# Side chains at the interface between a minibinder and a bacterial HTH cro/C1-type protein

The target, a bacterial HTH cro/C1-type domain-containing protein: MTNIASALKAEIARVARKEIRAEIEGLRKASTQQRAAIAQLRRELAELQKALKEGRRLAAAEARAAGRPAPAASPVATVEDDGTPRRFSASRLQTHRKKLGLSAADYGKLVGISGATIYNWEQGKTRPSPEQVQALGLVKLMSPTAVRARVAQLD

The starting design, a minibinder of 69 residues: SAREMKENALEALYDIIEGMKDTRAARQLFRLARRVERVDTEEEIDAILMQVIDVLMAYDRRRKRRANA

Backbone model:
């Protein structure tokens, strides 16, 4: 057996490393549990959105049967943004761009898209791809100061 | 706050990675997500998010070329 002091130091170090690793794993498990709860809430939200969409579909069908044009989306449309399906909103894009004080051309620099394309998205003439929607969502997460500084760097 | 921004960024990144089929792009995004976990300032998080956007747009461009081939 090695001398007692050396063996004790090695054992203390081993136990300390194990305890730290265990604490980190416990935090990761708690984070995973929170993500699972978020995923469940997202599924429930998707079911509510589906029911709302069917209600709007029915209203549109009744308007067509009556010979009226399809009604616009209800003003009571959900304002939920967290964890919802990655839907694109032309009005939210325009609002966010204007809040930043950026032209369509400047905003497009952030995502490598022409200003004309940004304008067409805002007008509802075209829709962005799923990856483009995700990129726009990430711009919304960025601080406004950093967004403006980045645009200034990109010419 | 930087803490809330980090949590929102990580949530968005892991959602994107989960849905991404391209292993190379997913690995690039996962590496960036790990960097977000390690930084503490809004400036650092903002810089990483710009890199994430670049990876997404490069992946989108590659995917569209393959769909046309």
């Amino acid at each position: 057996m090695t001398n007692i002091a050396s063996a004790l130091k090695a054992e203390i170090a081993r136990v300390a490393r194990k305890e730290i690793r265990a604490e980190i794993e416990g935090l990761r498990k708690a984070s995973t549990q929170q993500r699972a709860a978020i995923a469940q809430l997202r599924r429930e939200l998707a079911e509510l959105q589906k029911a709302l969409k069917e209600g709007r579909r029915l209203a549109a069908a009744e308007a067509r049967a009556a010979g009226r044009p399809a009604p616009a989306a209800s003003p009571v449309a959900t304002v939920e943004d967290d964890g919802t399906p990655r839907r694109f909103s032309a009005s939210r894009l325009q609002t966010h761009r204007k809040k930043l004080g950026l032209s369509a051309a400047d905003y497009g620099k952030l995502v490598g898209i022409s200003g004309a394309t940004i304008y067409n998205w805002e007008q509802g003439k075209t829709r962005p791809s799923p990856e483009q929607v995700q990129a726009l969502g990430l711009v919304k997460l960025m601080s406004p100061t950093a967004v403006r500084a980045r645009v200034a760097q990109l010419d | 706050s930087a803490r809330e921004m980090k949590e929102n960024a990580l949530e968005a990144l892991y959602d994107i990675i989960e849905g991404m089929k391209d292993t190379r792009a997913a690995r690039q995004l996962f590496r960036l997500a790990r960097r977000v976990e390690r930084v503490d300032t809004e400036e650092e998080i903002d810089a990483i998010l710009m890199q994430v956007i670049d990876v997404l747009m490069a992946y989108d461009r590659r995917r569209k070329r393959r769909a046309n081939a």

In the starting model, binder helix 3 lay across a nonpolar patch formed by target Val111, Ala135, Leu138, Val139 and Met142. At one end, binder Asp46 hydrogen-bonded to target Ser143. At the other, binder Asp60 hydrogen-bonded to target Ser129, and binder Arg63 formed a salt bridge with target Glu131.

All structures and changes in binding came from computation, not from experiment. Each mutant was made from, and compared with, the best design so far, called the reference.

## The contact face of helix 3

The mutation M57I replaced a methionine that rested against target Val111 and Gln132. Predicted binding was far weaker. The mutant could not be placed reliably on the target, so its contacts were unknown. Isoleucine is shorter and branches beside the backbone, and it may have lacked the reach and flexibility needed here.

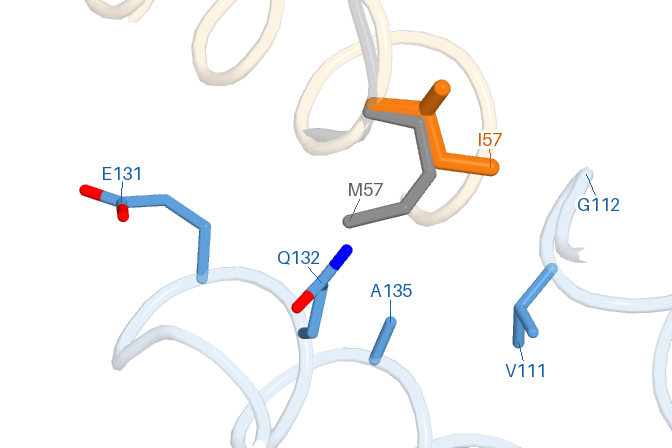
M57I laid onto the reference pose near target Val111 and Gln132, with the old side chain gray, the new one orange and target residues blue. These views use one predicted model apiece and draw its polar contacts as dashes; some don't hold up in repeat predictions, and the text doesn't count them.

M50L changed another helix 3 methionine, which touched target Met142 and Arg150. The modelled interface improved, and this mutant became the reference. Leucine kept both partners, while the binder shifted and its Leu49 reached target Leu141. A more compact, less flexible nonpolar side chain may have seated the helix better.

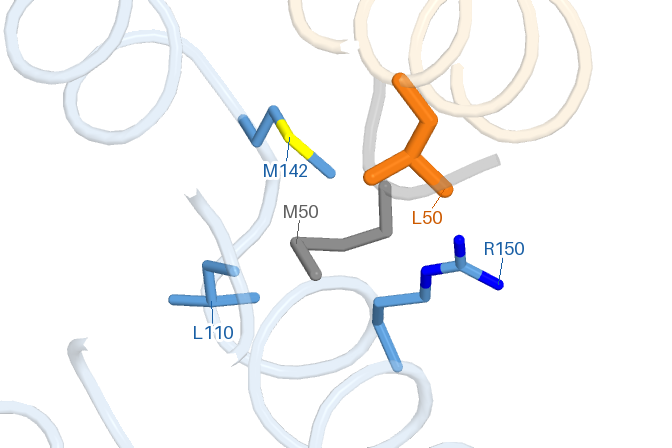
M50L beside target Leu110, Met142 and Arg150.

In D60Y, tyrosine replaced the aspartate that hydrogen-bonded to target Ser129 and lay against the like-charged Glu131. This mutant was far inferior by the score. The pose changed, and the ring rested on target Gln132 with no bond to Ser129. Losing a short polar anchor probably cost more than relieving the charge repulsion gained.

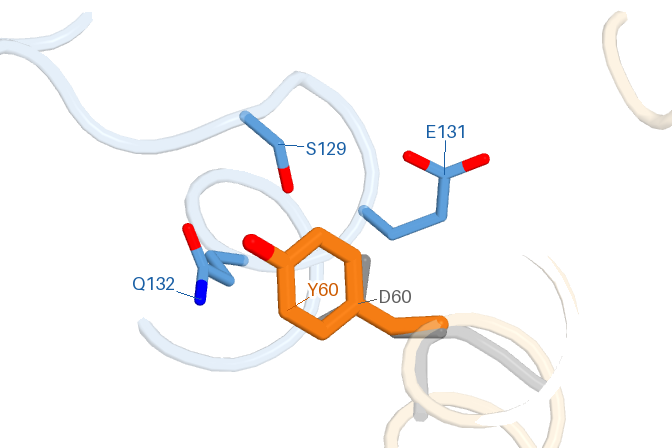
D60Y near target Ser129, Glu131 and Gln132, with the old binder laid onto the new pose.

## Helices 1 and 2 and the patch around target Met142

D15A and I16T were made together in helix 1, where Asp15 grazed target Arg86 and Ile16 packed against target Gln134 and Leu138. Predicted binding was about the same, and the reference was retained. Binder Ala15 had no lasting contact, Thr16 hydrogen-bonded to target Gln134, and a shift separated binder Leu49 from target Leu141. The new bond may have offset the lost packing, although the two mutations were not assessed separately.

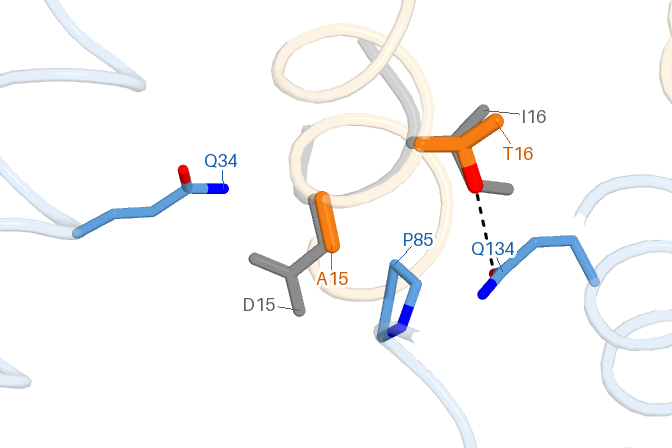
D15A and I16T with target Gln34, Pro85 and Gln134, the old binder overlaid on the new pose.

L10P altered a helix 1 leucine that had no stable contact with the target. The modelled interface deteriorated sharply. Proline made no such contact either, but the binder moved: its Met5 left target Met142, while its Leu13 and Phe30 met target Leu138 and Leu27, respectively. Proline cannot donate a backbone hydrogen bond and probably distorted the helix.

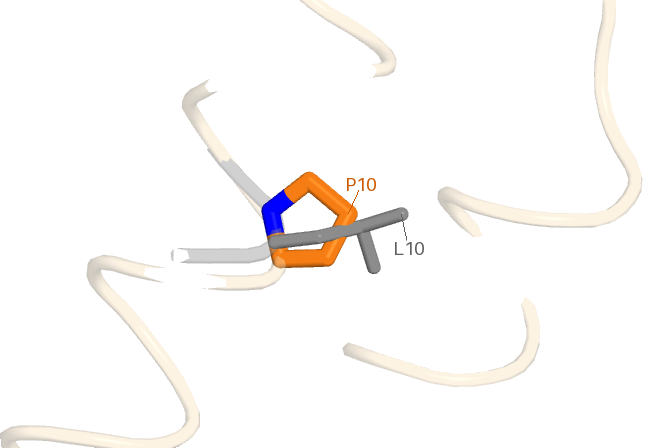
L10P, with the old binder laid onto the new pose.

On helix 3, L49F exchanged the leucine lying against target Leu141 and Met142 for phenylalanine. The mutant was expected to be a much weaker binder. No dependable pose emerged, so the idea that the rigid ring crowded this patch remained an inference.

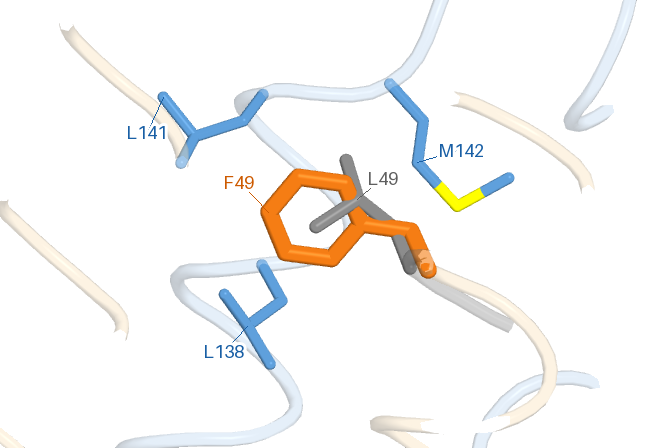
L49F laid onto the reference pose beside target Leu138, Leu141 and Met142.

E18L replaced a helix 1 glutamate that lacked a consistent target partner. Predicted binding was stronger, and the mutation joined M50L in the reference. The pose shifted, but leucine also had no steady partner in this model, so direct contacts did not explain the gain.

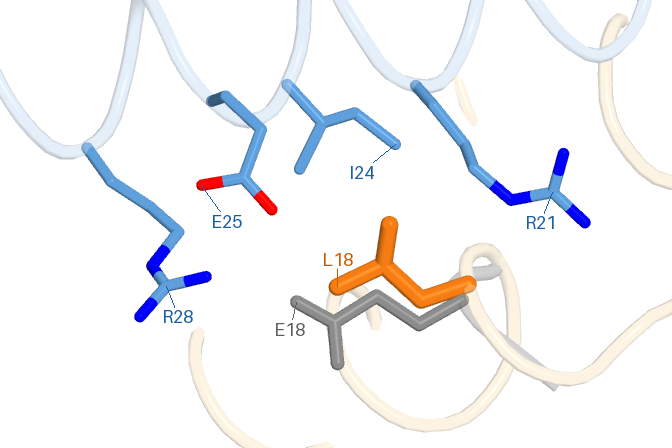
E18L with target Arg21, Ile24, Glu25 and Arg28, the old binder overlaid on the new pose.

In helix 2, F30L changed a phenylalanine that touched target Ile24. The mutation was expected to reduce affinity. In the altered pose, leucine lay against target Glu23, binder Glu11 formed a salt bridge with target Arg28, and binder Tyr14 met target Leu27 and Arg28. These additions apparently did not make up for the ring's broader packing surface.

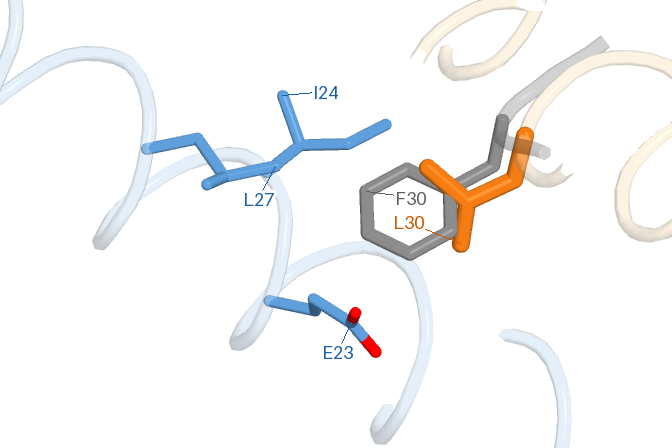
F30L beside target Glu23, Ile24 and Leu27.

## The borders of the nonpolar patch

The next mutant combined I16T with D60K. Binder Ile16 touched target Gln134 and Leu138, while binder Asp60, still against target Glu131, now hydrogen-bonded to both Ser129 and Gln132. The pair was far inferior by the score. The binder moved, its Thr16 bonding to target Gln134 and its Asn8 reaching target Leu141. Lysine lay along target Glu131 and Gln132 with no hydrogen bond or salt bridge. Because I16T had been tolerated alongside D15A, loss of the aspartate's bonds was the likelier cause, though D60K was not tested alone.

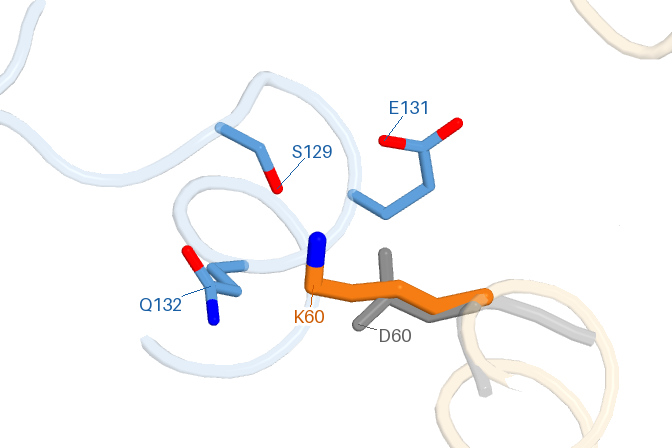
D60K near target Ser129, Glu131 and Gln132, with the old binder laid onto the new pose.

R3E in helix 1 and T23L in helix 2 changed two residues without lasting target contacts. The modelled interface was about as good as before, and neither mutation was kept. Binder Glu3 remained free, while in a shifted pose binder Leu23 touched target Arg17. That extra contact brought the pair no evident benefit.

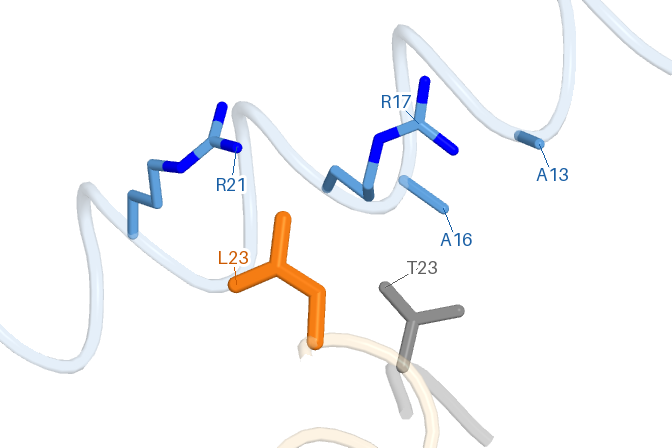
T23L beside target Ala13, Ala16, Arg17 and Arg21.

L50Y revisited the helix 3 leucine that met target Met142 and Arg150. Predicted binding was much weaker. Tyrosine kept both partners and hydrogen-bonded to the backbone of target Ala146. Binder Asp46 and Met57 gained contacts with target Met142 and Ile113, respectively, but binder Leu56 lost target Ala135. The bulky ring may have disturbed the fit farther along the helix.

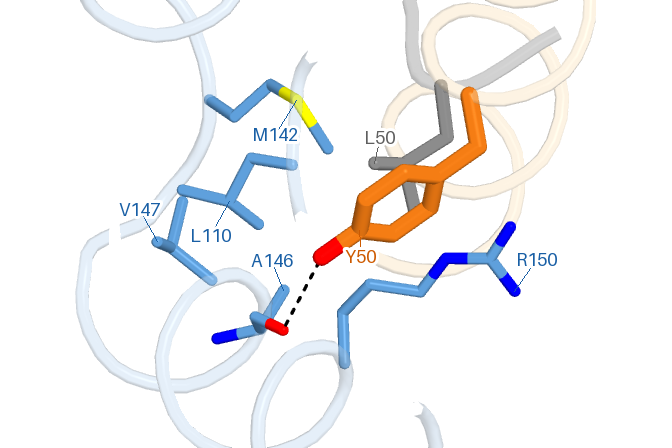
L50Y among target Met142, Ala146, Val147 and Arg150.

M20Q and Y59A together replaced a loop methionine with no steady partner and a helix 3 tyrosine that leaned on target Glu131. The mutant was superior by the score, and both mutations entered the reference. The backbone of binder Gln20 hydrogen-bonded to target Arg42, and binder Ala59 only brushed target Glu131. Either the loop bond or the removal of bulk could have helped, and this comparison could not distinguish them.

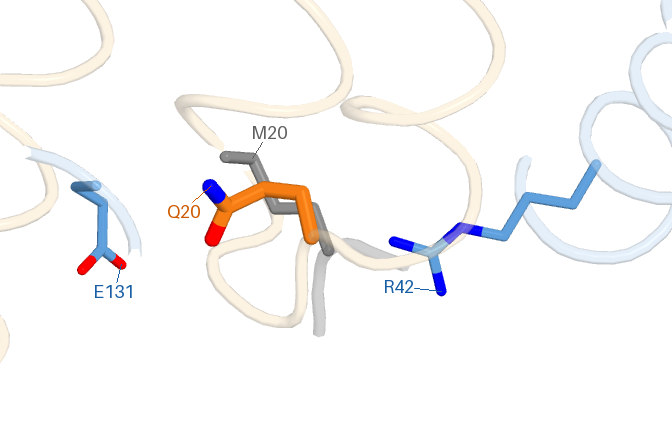
M20Q with target Arg42 and Glu131, the old binder overlaid on the new pose.

E11L changed a helix 1 glutamate that by now packed against target Leu52 and formed a salt bridge with target Arg56. The modelled interface deteriorated. Leucine touched target Leu52, Lys53 and Arg56, and binder Glu7 took over the salt bridge. The original charge pair was probably better placed than its substitute.

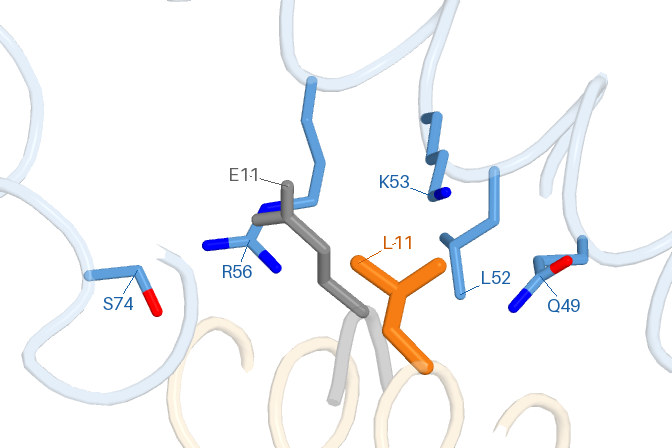
E11L beside target Leu52, Lys53 and Arg56.

## Along the target helix from Glu131 to Val139

L56Y put tyrosine in place of the helix 3 leucine resting on target Gln134 and Ala135. This was expected to reduce affinity greatly. Tyrosine touched target Glu131 and hydrogen-bonded to Gln134, and binder Asp54 paired with target Arg150. However, binder Ile53 lost target Val111 and Ala135, and binder Met5 lost target Met142. The larger side chain seemed to gain polar contacts at the expense of central packing.

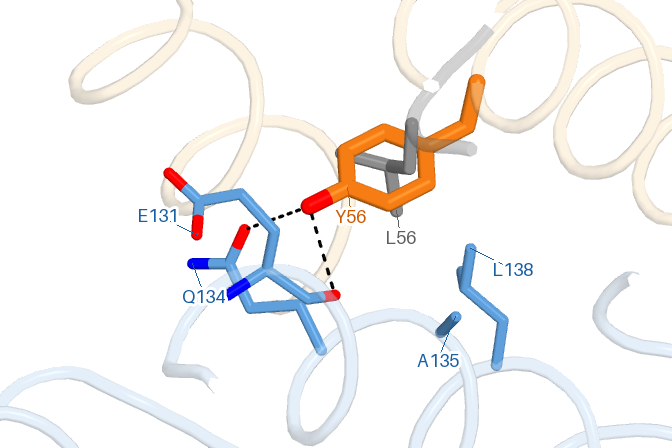
L56Y among target Glu131, Gln134, Ala135 and Leu138.

One helical turn away, I53Q replaced the isoleucine nestled among target Val111, Ala135 and Leu138. The mutant was expected to be a far weaker binder. Glutamine still touched target Ala135 and Leu138 and bonded to the Ala135 backbone, but it lost Val111, and binder Met5 left target Met142. The bond probably did not repay the cost of burying a polar amide in nonpolar surroundings.

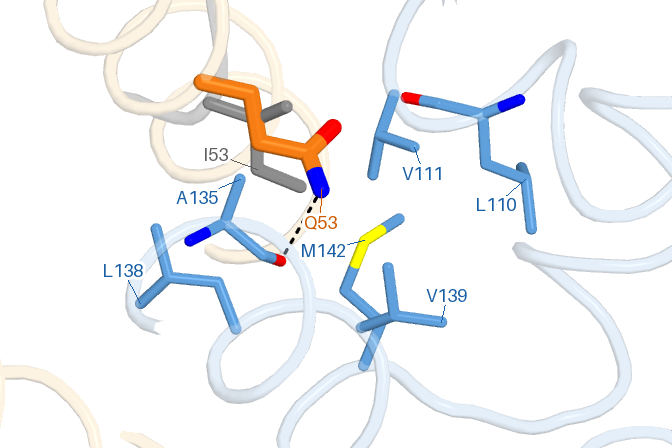
I53Q among target Val111, Ala135, Leu138 and Val139.

Q20M restored methionine at the loop position whose backbone bonded to target Arg42. Predicted binding was essentially unchanged, and the reference kept Gln20. Methionine made the same backbone bond, so that contact did not require glutamine. Since this mutant still carried Y59A, the comparison pointed to Y59A as the source of the earlier pair's gain.

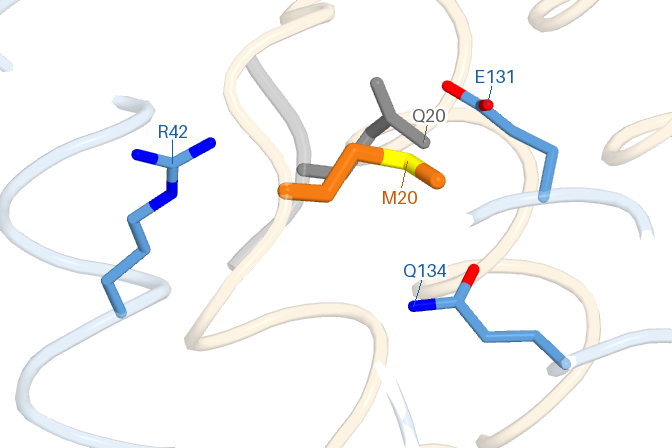
Q20M with target Arg42, Glu131 and Gln134.

R63M exchanged the helix 3 arginine that formed a salt bridge with target Glu131. The mutant was comparable by the score and was not carried forward. Methionine packed against the same glutamate. The salt bridge may have contributed little, as is common when water competes for both charges.

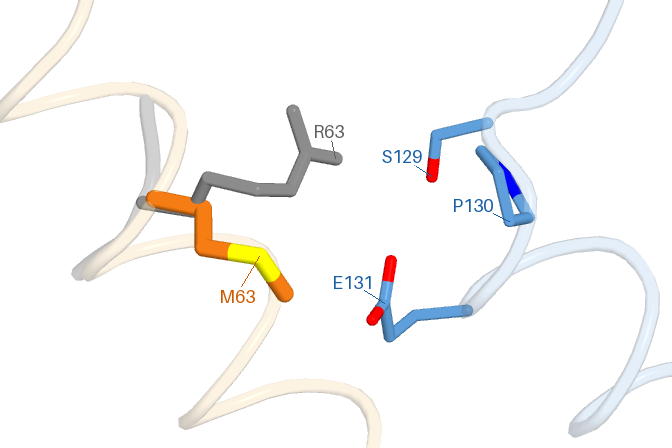
R63M beside target Ser129, Pro130 and Glu131.

I53M substituted methionine for the isoleucine touching target Val111, Ala135 and Leu138. Predicted binding was weaker. Methionine kept target Leu138 but traded Val111 and Ala135 for Leu110 and Val139, and binder Leu18 lost a contact it had by then acquired with target Leu45. The penalty was smaller than with glutamine, suggesting that both nonpolar character and shape mattered.

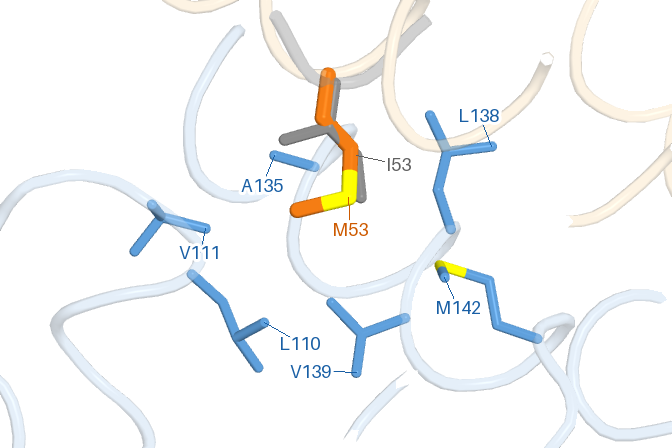
I53M among target Leu110, Val111, Ala135, Leu138 and Val139.

## The whole interface

The best design of the series carried E18L, M20Q, M50L and Y59A: SAREMKENALEALYDIILGQKDTRAARQLFRLARRVERVDTEEEIDAILLQVIDVLMAADRRRKRRANA

Its interface was modelled with confidence, and it was expected to be a far stronger binder than the starting design.

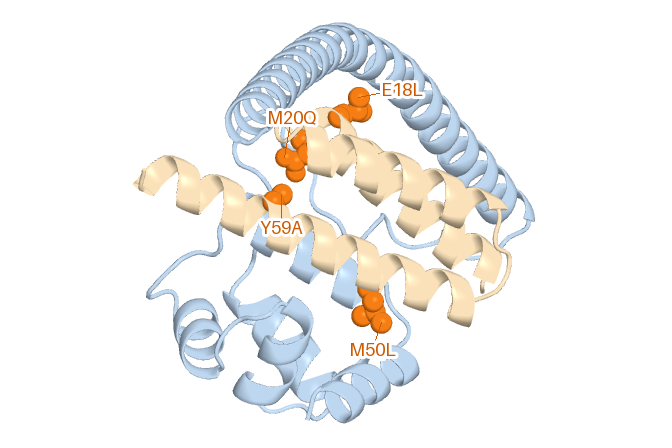
The whole final complex, with the target pale blue, the binder pale orange and the side chains changed by E18L, M20Q, M50L and Y59A as orange spheres.

The predictions favored a row of aliphatic side chains on binder helix 3, with Ile53 set among target Val111, Ala135 and Leu138, leucines at 49, 50 and 56, and a flexible methionine at 57. They also favored two acidic binder residues: Asp60, bonded to target Ser129, and Glu11, paired with target Arg56. Leucine was preferred at binder position 18 and phenylalanine at 30. In the final model, the former touched target Arg42, Leu45, Ala46 and Gln49, and the latter touched target Leu41. A small side chain appeared to suit binder position 59, while 20 and 63 tolerated methionine.

The predictions disfavored aromatic rings at binder positions 49, 50 and 56, a polar or longer side chain at 53, isoleucine at 57, proline within helix 1, and loss of the acid at 11 or 60. Overall, they favored preserving the close fit on the target's nonpolar patch over adding hydrogen bonds that disturbed it.